Interviewer: The target is a bacterial single-stranded DNA-binding protein: MAIQTQQSFSGFVASDPQLSRTENGDARLYMKVGKEHYRQEQDGSFTQLETTFHHLVAFKAAAEQGHERLAKGDKVIADGYVREYSYQRDGQNVEGEEFVARRLGHD

The starting design is an 80-residue minibinder: EEEEEEEFELEFEQSFKAVESYESVSPEEVSQFQQLEAQFQYLKANGASRSALLEVFDEFEKVEQKVLQAEWRRYRRRRQ

Backbone model:
């Protein structure tokens, strides 16, 4: 039996976490999260690339706990999955994405 | 069955609200965010297509990405 894995995100909280409710009454957390990127140079040093920012959502207990525990600027680790959505732009199909966190915590 | 999946509209509203907390927003960027929000609300109120709304949201996100990159550079310098 193989070890099962989940997708993970590590980065930082880039906006004040916002708590809301779905139509079913479940808690929903939204926050912008950021991720730093690096490229290793020929001499072994690292060059920092532009930081990317992403949507992160969580639901139910994870949303409530995340809202209580996390603040803008915190290092964060999450496990969950990437969810994609698509739309048309100038006749082309464009895809967006968000990370849906099952569990959240301070890194 | 489809749950209410107004994800892009909800994300736009939450992203705009988040912008109010950003510290590194220039007067020009404030004007851009306000214009994009007004455009989004106008299109939504007039029954514009989902694609038209998403084009405005995409434009908003591009401006927002730049603002966030600038804010993070400032924030990182403070935290060391």

Where do they meet?

Designer: Mostly along the target's strands. The binder's first helix lies against target Q18, R28 and Y30, and the acidic loop before it reaches target R28 and R83. The third helix runs from target Y87 and R89, past H55 and K32, to F53 and F12. All structures and binding effects here are inferred by computation, not observed.

Interviewer: Is Y22F+D58R+K62Y tolerated without loss of affinity?

Designer: No, predicted affinity falls. Binder D58 hydrogen-bonds to target Y87 and forms a salt bridge with target R89; arginine gives up both and rests against target V94. F22 loses the tyrosine's packing on target S15, and Y62 finds no steady partner. Reversing a charge beside R89 is a plausible cause, but the mutations come together. The start remains the running best.

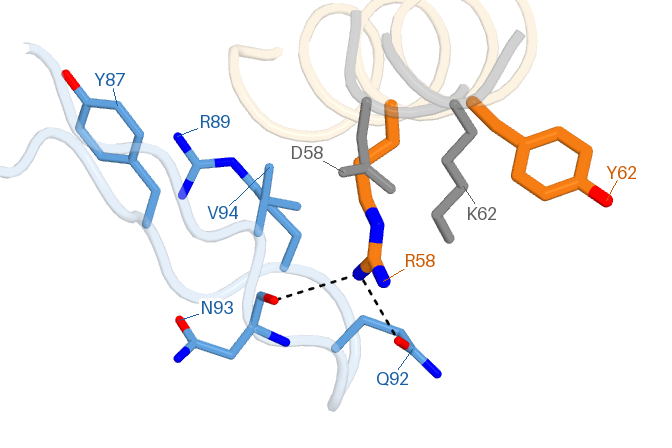
D58R and K62Y near target Y87, R89 and V94, with old side chains gray, new ones orange and target residues blue. Dashes in these pictures mark polar contacts in a single prediction; the text counts only contacts that most of the models share.

Interviewer: Is R76K an upgrade over the running best?

Designer: No, it's predicted to be a sideways move, so we leave it. Late in the third helix, the arginine only grazes the target. Lysine forms a salt bridge with target E36 and a hydrogen bond with target Q48, but binder E3 and D58 lose hydrogen bonds, perhaps offsetting that.

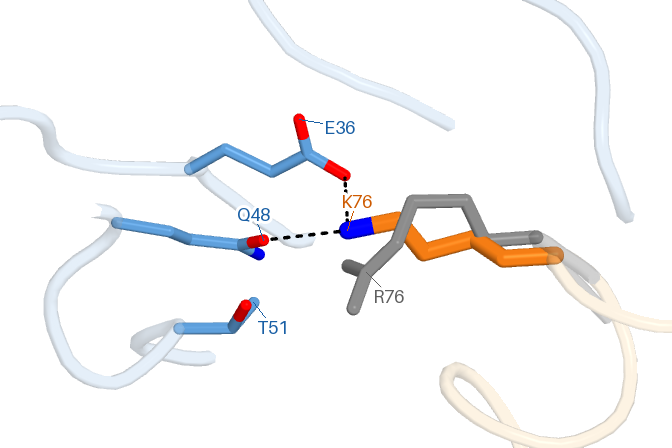
R76K with target E36, Q48 and T51.

Interviewer: How would you classify W72Y: enhancing, neutral or detrimental?

Designer: Neutral, by prediction, and it isn't kept. Binder W72 covers target F12, E36, T51 and F53. Tyrosine lets go of F53 but adds hydrogen bonds to target E36 and Q48, apparently an even trade.

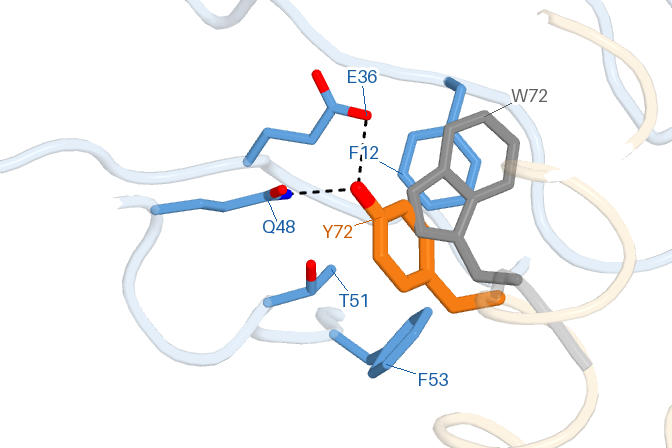
W72Y with target F12, E36, Q48, T51 and F53.

Interviewer: Does W72L impair binding?

Designer: No, modelled binding is left intact, without a gain worth keeping. Leucine still packs against target F12 and T51, though it no longer reaches E36 or F53. This patch seems content with a smaller hydrophobic side chain.

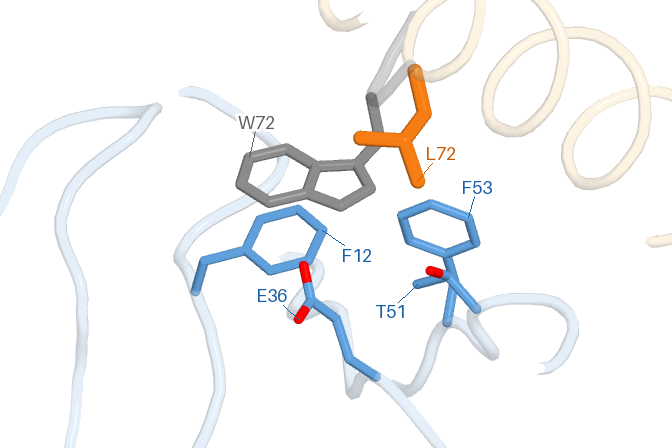
W72L with target F12, E36, T51 and F53.

Interviewer: Is binding preserved with Q14I?

Designer: No, predicted binding is greatly reduced, and Q14 stays. This first-helix glutamine lies against target Q18 and Y30 and hydrogen-bonds to target R28, while its backbone bonds to Q18. Isoleucine holds none of these, and binder E7 loses its salt bridges too. A side chain that branches so near the backbone may fit poorly here.

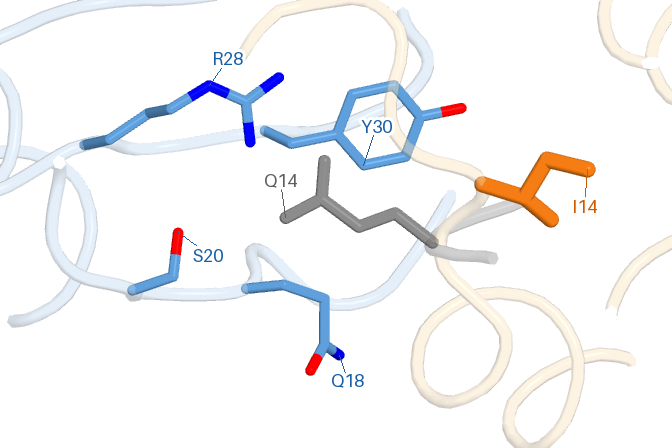
Q14I with target Q18, S20, R28 and Y30.

Interviewer: Would E7D make this binder worse or better?

Designer: Better, the prediction says, and it becomes the running best. Binder E7 forms salt bridges with target R28 and R83 but sits near the like-charged target E98. The shorter aspartate has no steady contact at all. Meanwhile, binder E4 settles against target F59 and bonds through its backbone to R83, and binder S51 bonds to the backbone of target Q88. The gain may come from less repulsion or a reseated loop.

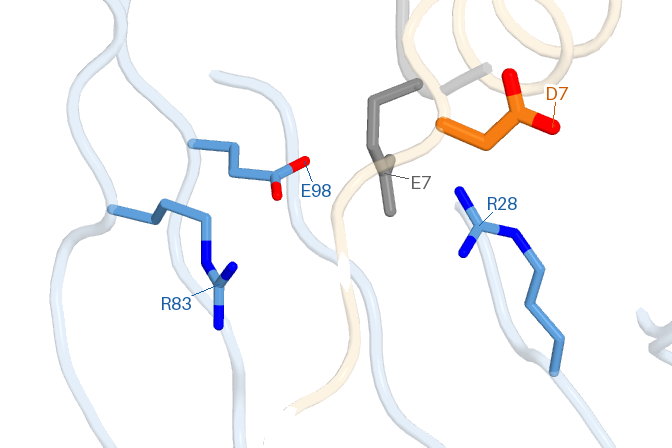
E7D with target R28, R83 and E98.

Interviewer: Is Q65G+L68F tolerated?

Designer: No, much of the predicted affinity is lost, so both are dropped. In the third helix, glycine gives up Q65's packing on target F53. Phenylalanine keeps L68's contacts with target K32 and F53 and adds target A14, yet binder S21 detaches from target D16 and K72. Glycine might loosen the helix, or the ring might displace it; this mutant can't separate the two.

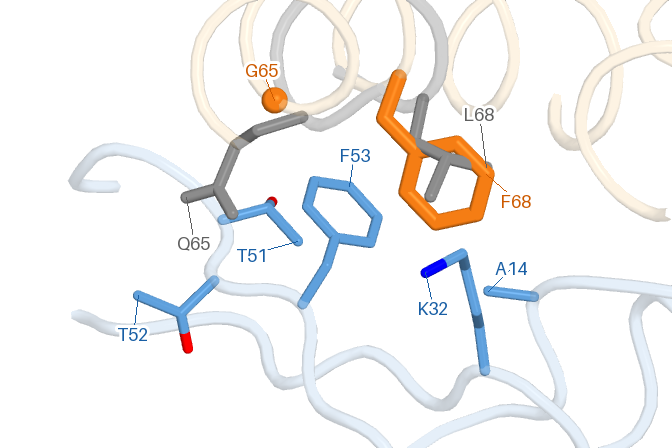
L68F and Q65G with target A14, K32, T51 and F53.

Interviewer: Is S21H+E55T an upgrade?

Designer: No, the computed result is about level, and neither is adopted. Binder S21 hydrogen-bonds to target D16 and K72, whereas histidine merely brushes D16. T55 keeps the glutamate's packing on target R89 without its salt bridge. Those bonds look dispensable, though new ones elsewhere, such as binder E11 to target H55, may compensate.

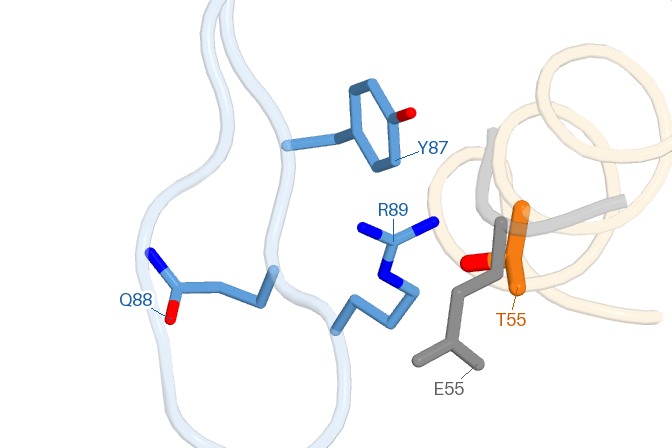
E55T with target Y87, Q88 and R89.

Interviewer: Is E2Q+Q14M enhancing, neutral or detrimental?

Designer: Strongly detrimental in the prediction, so it's set aside. Binder position 2 has only glancing contact with either residue. Methionine keeps Q14's packing on target Q18 and Y30 but cannot replace its hydrogen bonds to target S20 and R28. Binder E4 also leaves target F59 and R83. Either mutation could be responsible.

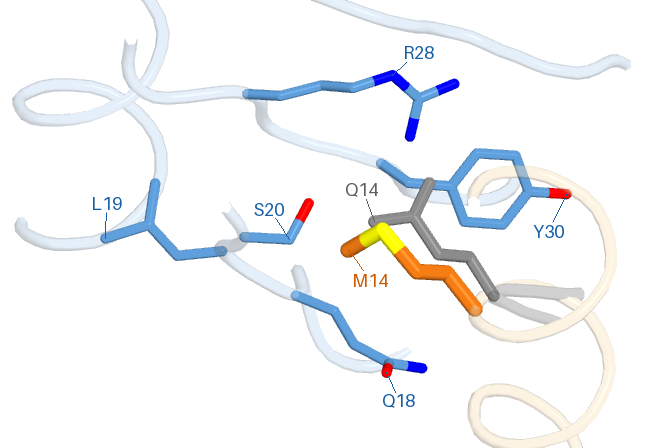
Q14M with target Q18, S20, R28 and Y30.

Interviewer: Does E4D+L68V impair binding?

Designer: Yes, predicted binding is impaired, and the running best stands. In the opening loop, D4 keeps the glutamate's contacts with target F59 and R83. Valine still touches target F53 but loses leucine's contact with target K32. That makes the shorter side chain at binder 68 a suspect, although it isn't tested alone.

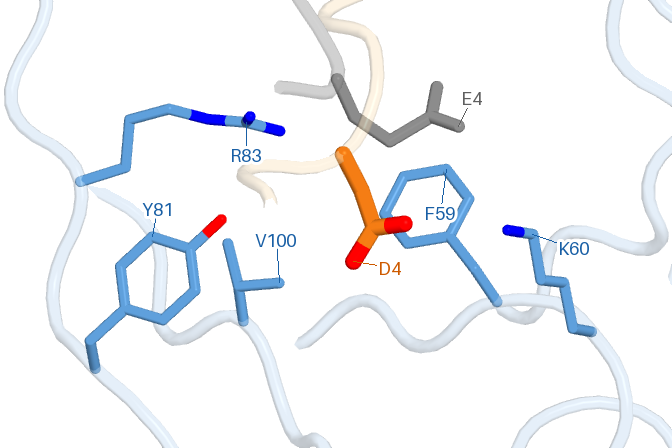
E4D with target F59, Y81, R83 and V100.

Interviewer: Does S51K+E59K+E61L preserve binding?

Designer: No, it's predicted to be reduced, and none is kept. Each mutation removes a polar link from the third helix: S51 to the backbone of target Q88, E59 to target R89, and E61 to target H55. The lysines find no steady partners, and leucine only skims target K32 and H55. Added positive charge probably suits this basic stretch poorly.

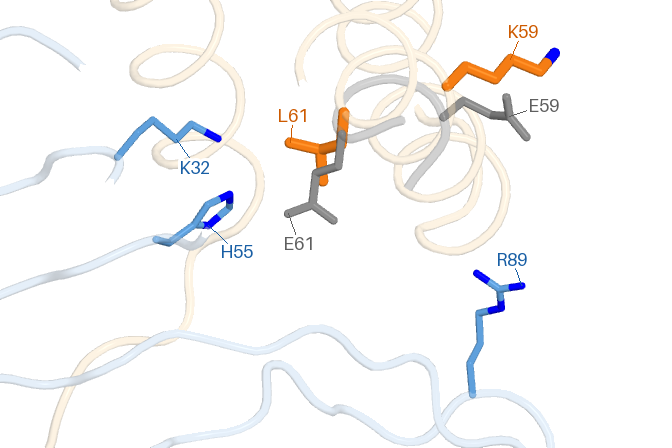
E61L and E59K with target K32, H55 and R89.

Interviewer: Would L54R make things worse or better?

Designer: Worse, as modelled, so leucine stays. Binder L54 packs against target Y87. Arginine keeps that contact and adds packing and a hydrogen bond with target Y85. However, binder E4, E11 and L68 lose packing on target F59, H55 and K32, respectively. Accommodating the long, charged side chain may shift the whole binder.

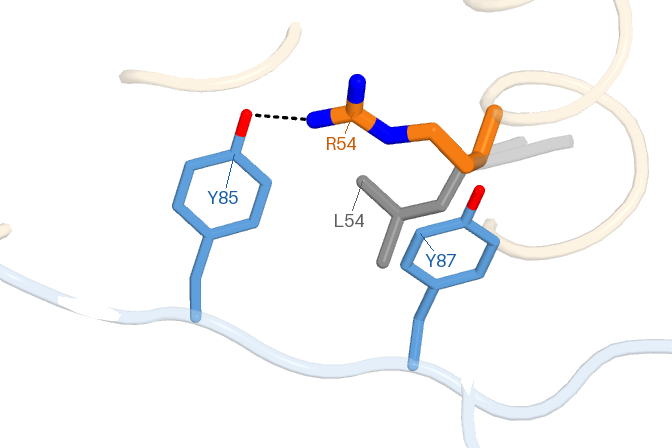
L54R with target Y85 and Y87.

Interviewer: Is E4L+S15P+L68E tolerated?

Designer: No, predicted affinity drops sharply, and we discard it. L4 still sits on target F59 but loses the backbone bond to target R83. Proline replaces S15's hydrogen bond to target Y30 with simple packing, and may distort the first helix. E68 stays on target F53 and swaps packing on target K32 for a salt bridge. The loss can't be assigned to any one mutation.

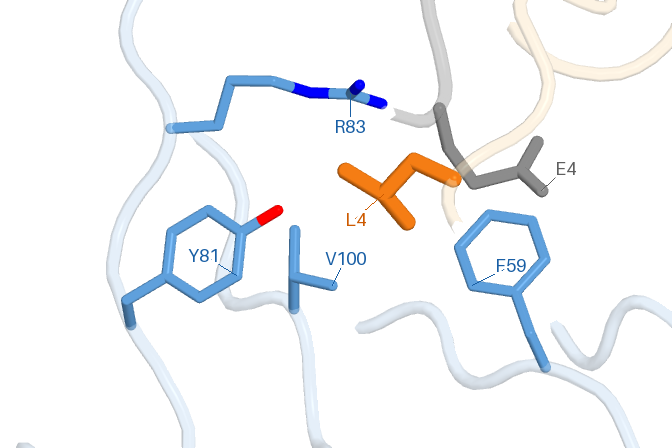
E4L with target F59, Y81, R83 and V100.

Interviewer: Is L10E+E11D+K17Q an upgrade?

Designer: No, it's a large predicted downgrade and isn't carried forward. E10 adds a salt bridge to leucine's packing on target R28, and D11 pairs with that arginine too. But D11 loses the glutamate's packing on target Y30 and H55, Q17 largely loses lysine's contact with target Q18, and binder S21 comes away. Extra charge pairs seem a poor substitute for a well-seated first helix.

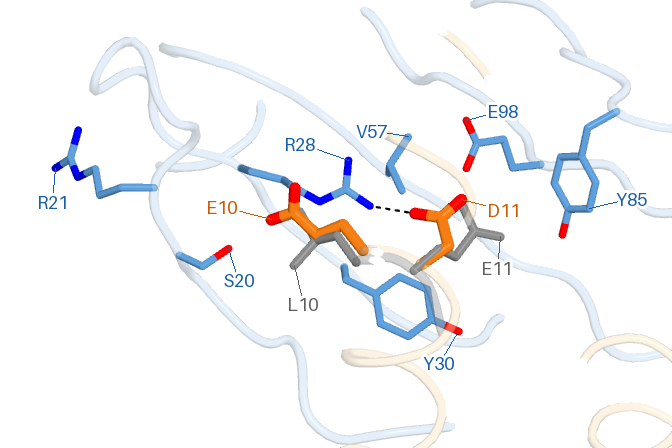
E11D and L10E with target S20, R28, Y30 and E98.

Interviewer: How would you classify Q14A?

Designer: Neutral in predicted affinity, so the running best is unchanged. Alanine keeps only the packing on target Y30, shedding the bonds to target Q18, S20 and R28. Glutamine's hydrogen bonds therefore look optional. The trouble with isoleucine, and possibly methionine, is more likely a poor fit of nonpolar bulk.

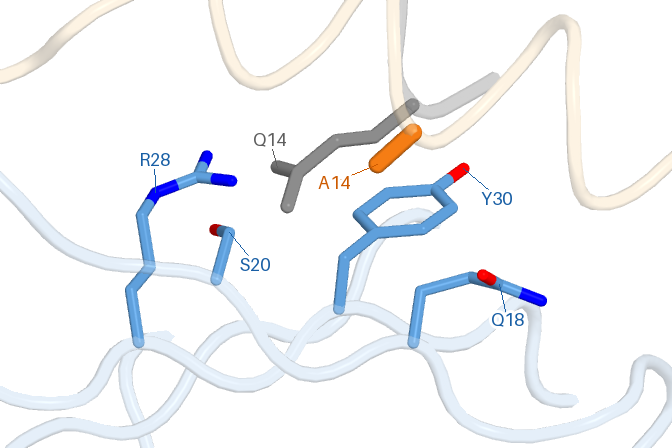
Q14A with target Q18, S20, R28 and Y30.

Interviewer: Does E6I+Y75R impair binding?

Designer: No, it improves predicted binding, and both join E7D in the running best. Binder E6 hardly reaches target R83 and Y85, while isoleucine packs against both and against target E98. Binder F8 now meets Y85 too. R75 replaces a tyrosine with no steady contact and sits near the like-charged target K72. The new loop packing is the likelier explanation, though it isn't isolated.

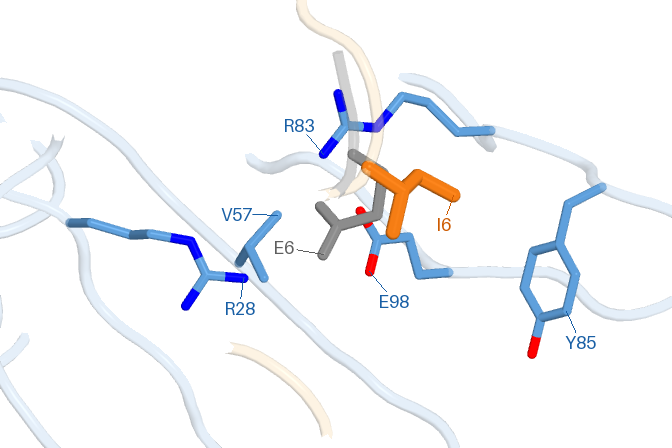
E6I with target R83, Y85 and E98.

Interviewer: Is binding preserved with E55Q+E59D+Q65D?

Designer: Preserved and improved, by prediction, and all three enter the running best. Binder E55 packs on target R89; glutamine also lies on target Y87, bonds to the backbone of target Q88, and bonds through its own backbone to R89. D59 retains the salt bridge with R89. Q65 has no steady contact by this point, and D65 sits near the acidic target E50, hardly an obvious benefit. Far away, binder E2 and E3 gain contacts with target F59, R28 and R83. Q55 may help, but the credit belongs to the set.

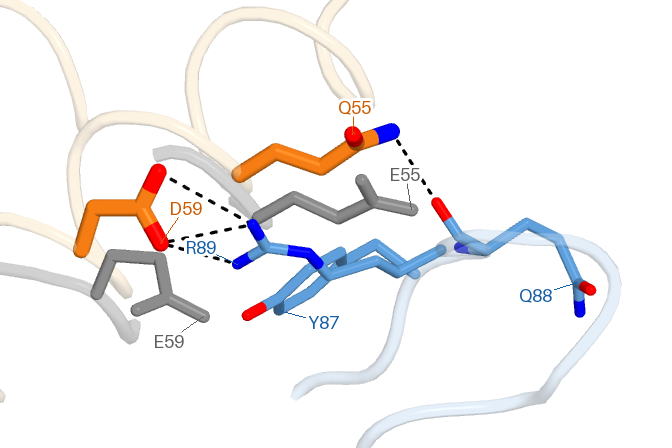
E55Q and E59D with target Y87, Q88 and R89.

Interviewer: On this background, would W72Y be worse or better?

Designer: Neither, the prediction suggests, so tryptophan stays. Binder W72 now rests on target F12, A14, F53 and K72. Tyrosine keeps just the aromatic partners, F12 and F53, which appears to be enough.

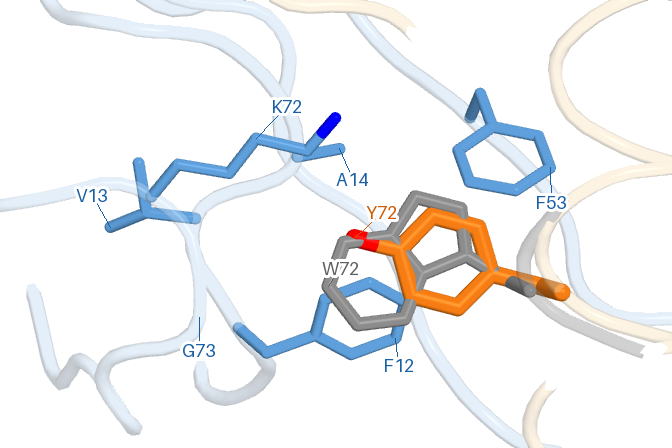
W72Y with target F12, A14, F53 and K72.

Interviewer: Is Y22Q+E71Y+W72M tolerated?

Designer: No, computed affinity declines, and the running best holds. Q22 loses most of the tyrosine's contact with target S15, Y71 trades a salt bridge with target K72 for packing, and neighbouring binder S21 loses its hold. M72 keeps target F12 and F53 while releasing A14 and K72. Given the earlier tolerance at binder 72, I suspect the other mutations more.

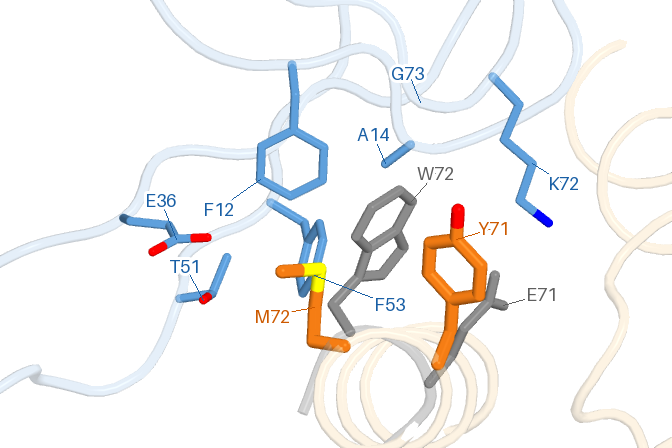
W72M and E71Y with target F12, A14, F53 and K72.

Interviewer: Which design comes out best overall?

Designer: The one carrying E6I+E7D+E55Q+E59D+Q65D+Y75R: EEEEEIDFELEFEQSFKAVESYESVSPEEVSQFQQLEAQFQYLKANGASRSALLQVFDDFEKVEDKVLQAEWRRRRRRRQ

It is predicted to bind far better than the start, and its modelled interface is confident.

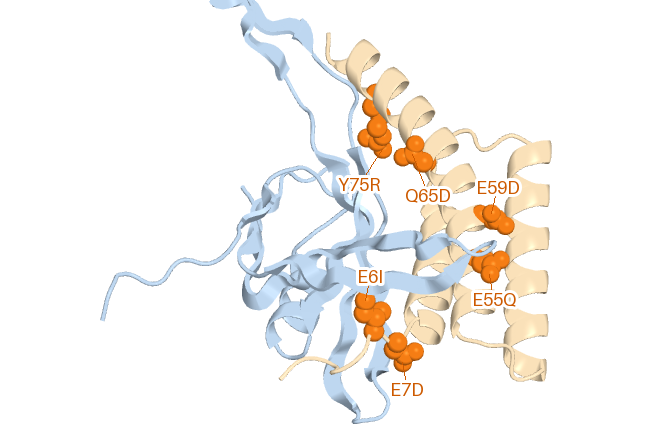
The final complex, with the target pale blue, the binder pale orange and side chains that differ from the start as orange spheres.

Interviewer: So what does this target want from a binder?

Designer: The predictions favor an opening loop that mixes acids with hydrophobic packing: binder E2 and E3 toward target R102, R28 and R83, I6 against target R83 and Y85, and the short aspartate at 7. In the first helix, they favor keeping L10, E11 and S15 around target R28 and Y30, with glutamine or alanine at 14.

Along the third helix, they favor leucine at 54 on target Y87, glutamine at 55 beside target Q88, and acids at 58, 59, 61 and 71 facing target R89, H55 and K72. Leucine at 68 spans target K32 and F53; every mutant replacing it fares worse, though always with other mutations. Binder 72 covers target F12 and accepts tryptophan, tyrosine or leucine.

They disfavor isoleucine at 14 and arginine at 54 and, less certainly, positive charges near target R89 and glycine or proline within the helices. An added salt bridge or hydrogen bond often brings no predicted gain when contacts elsewhere give way.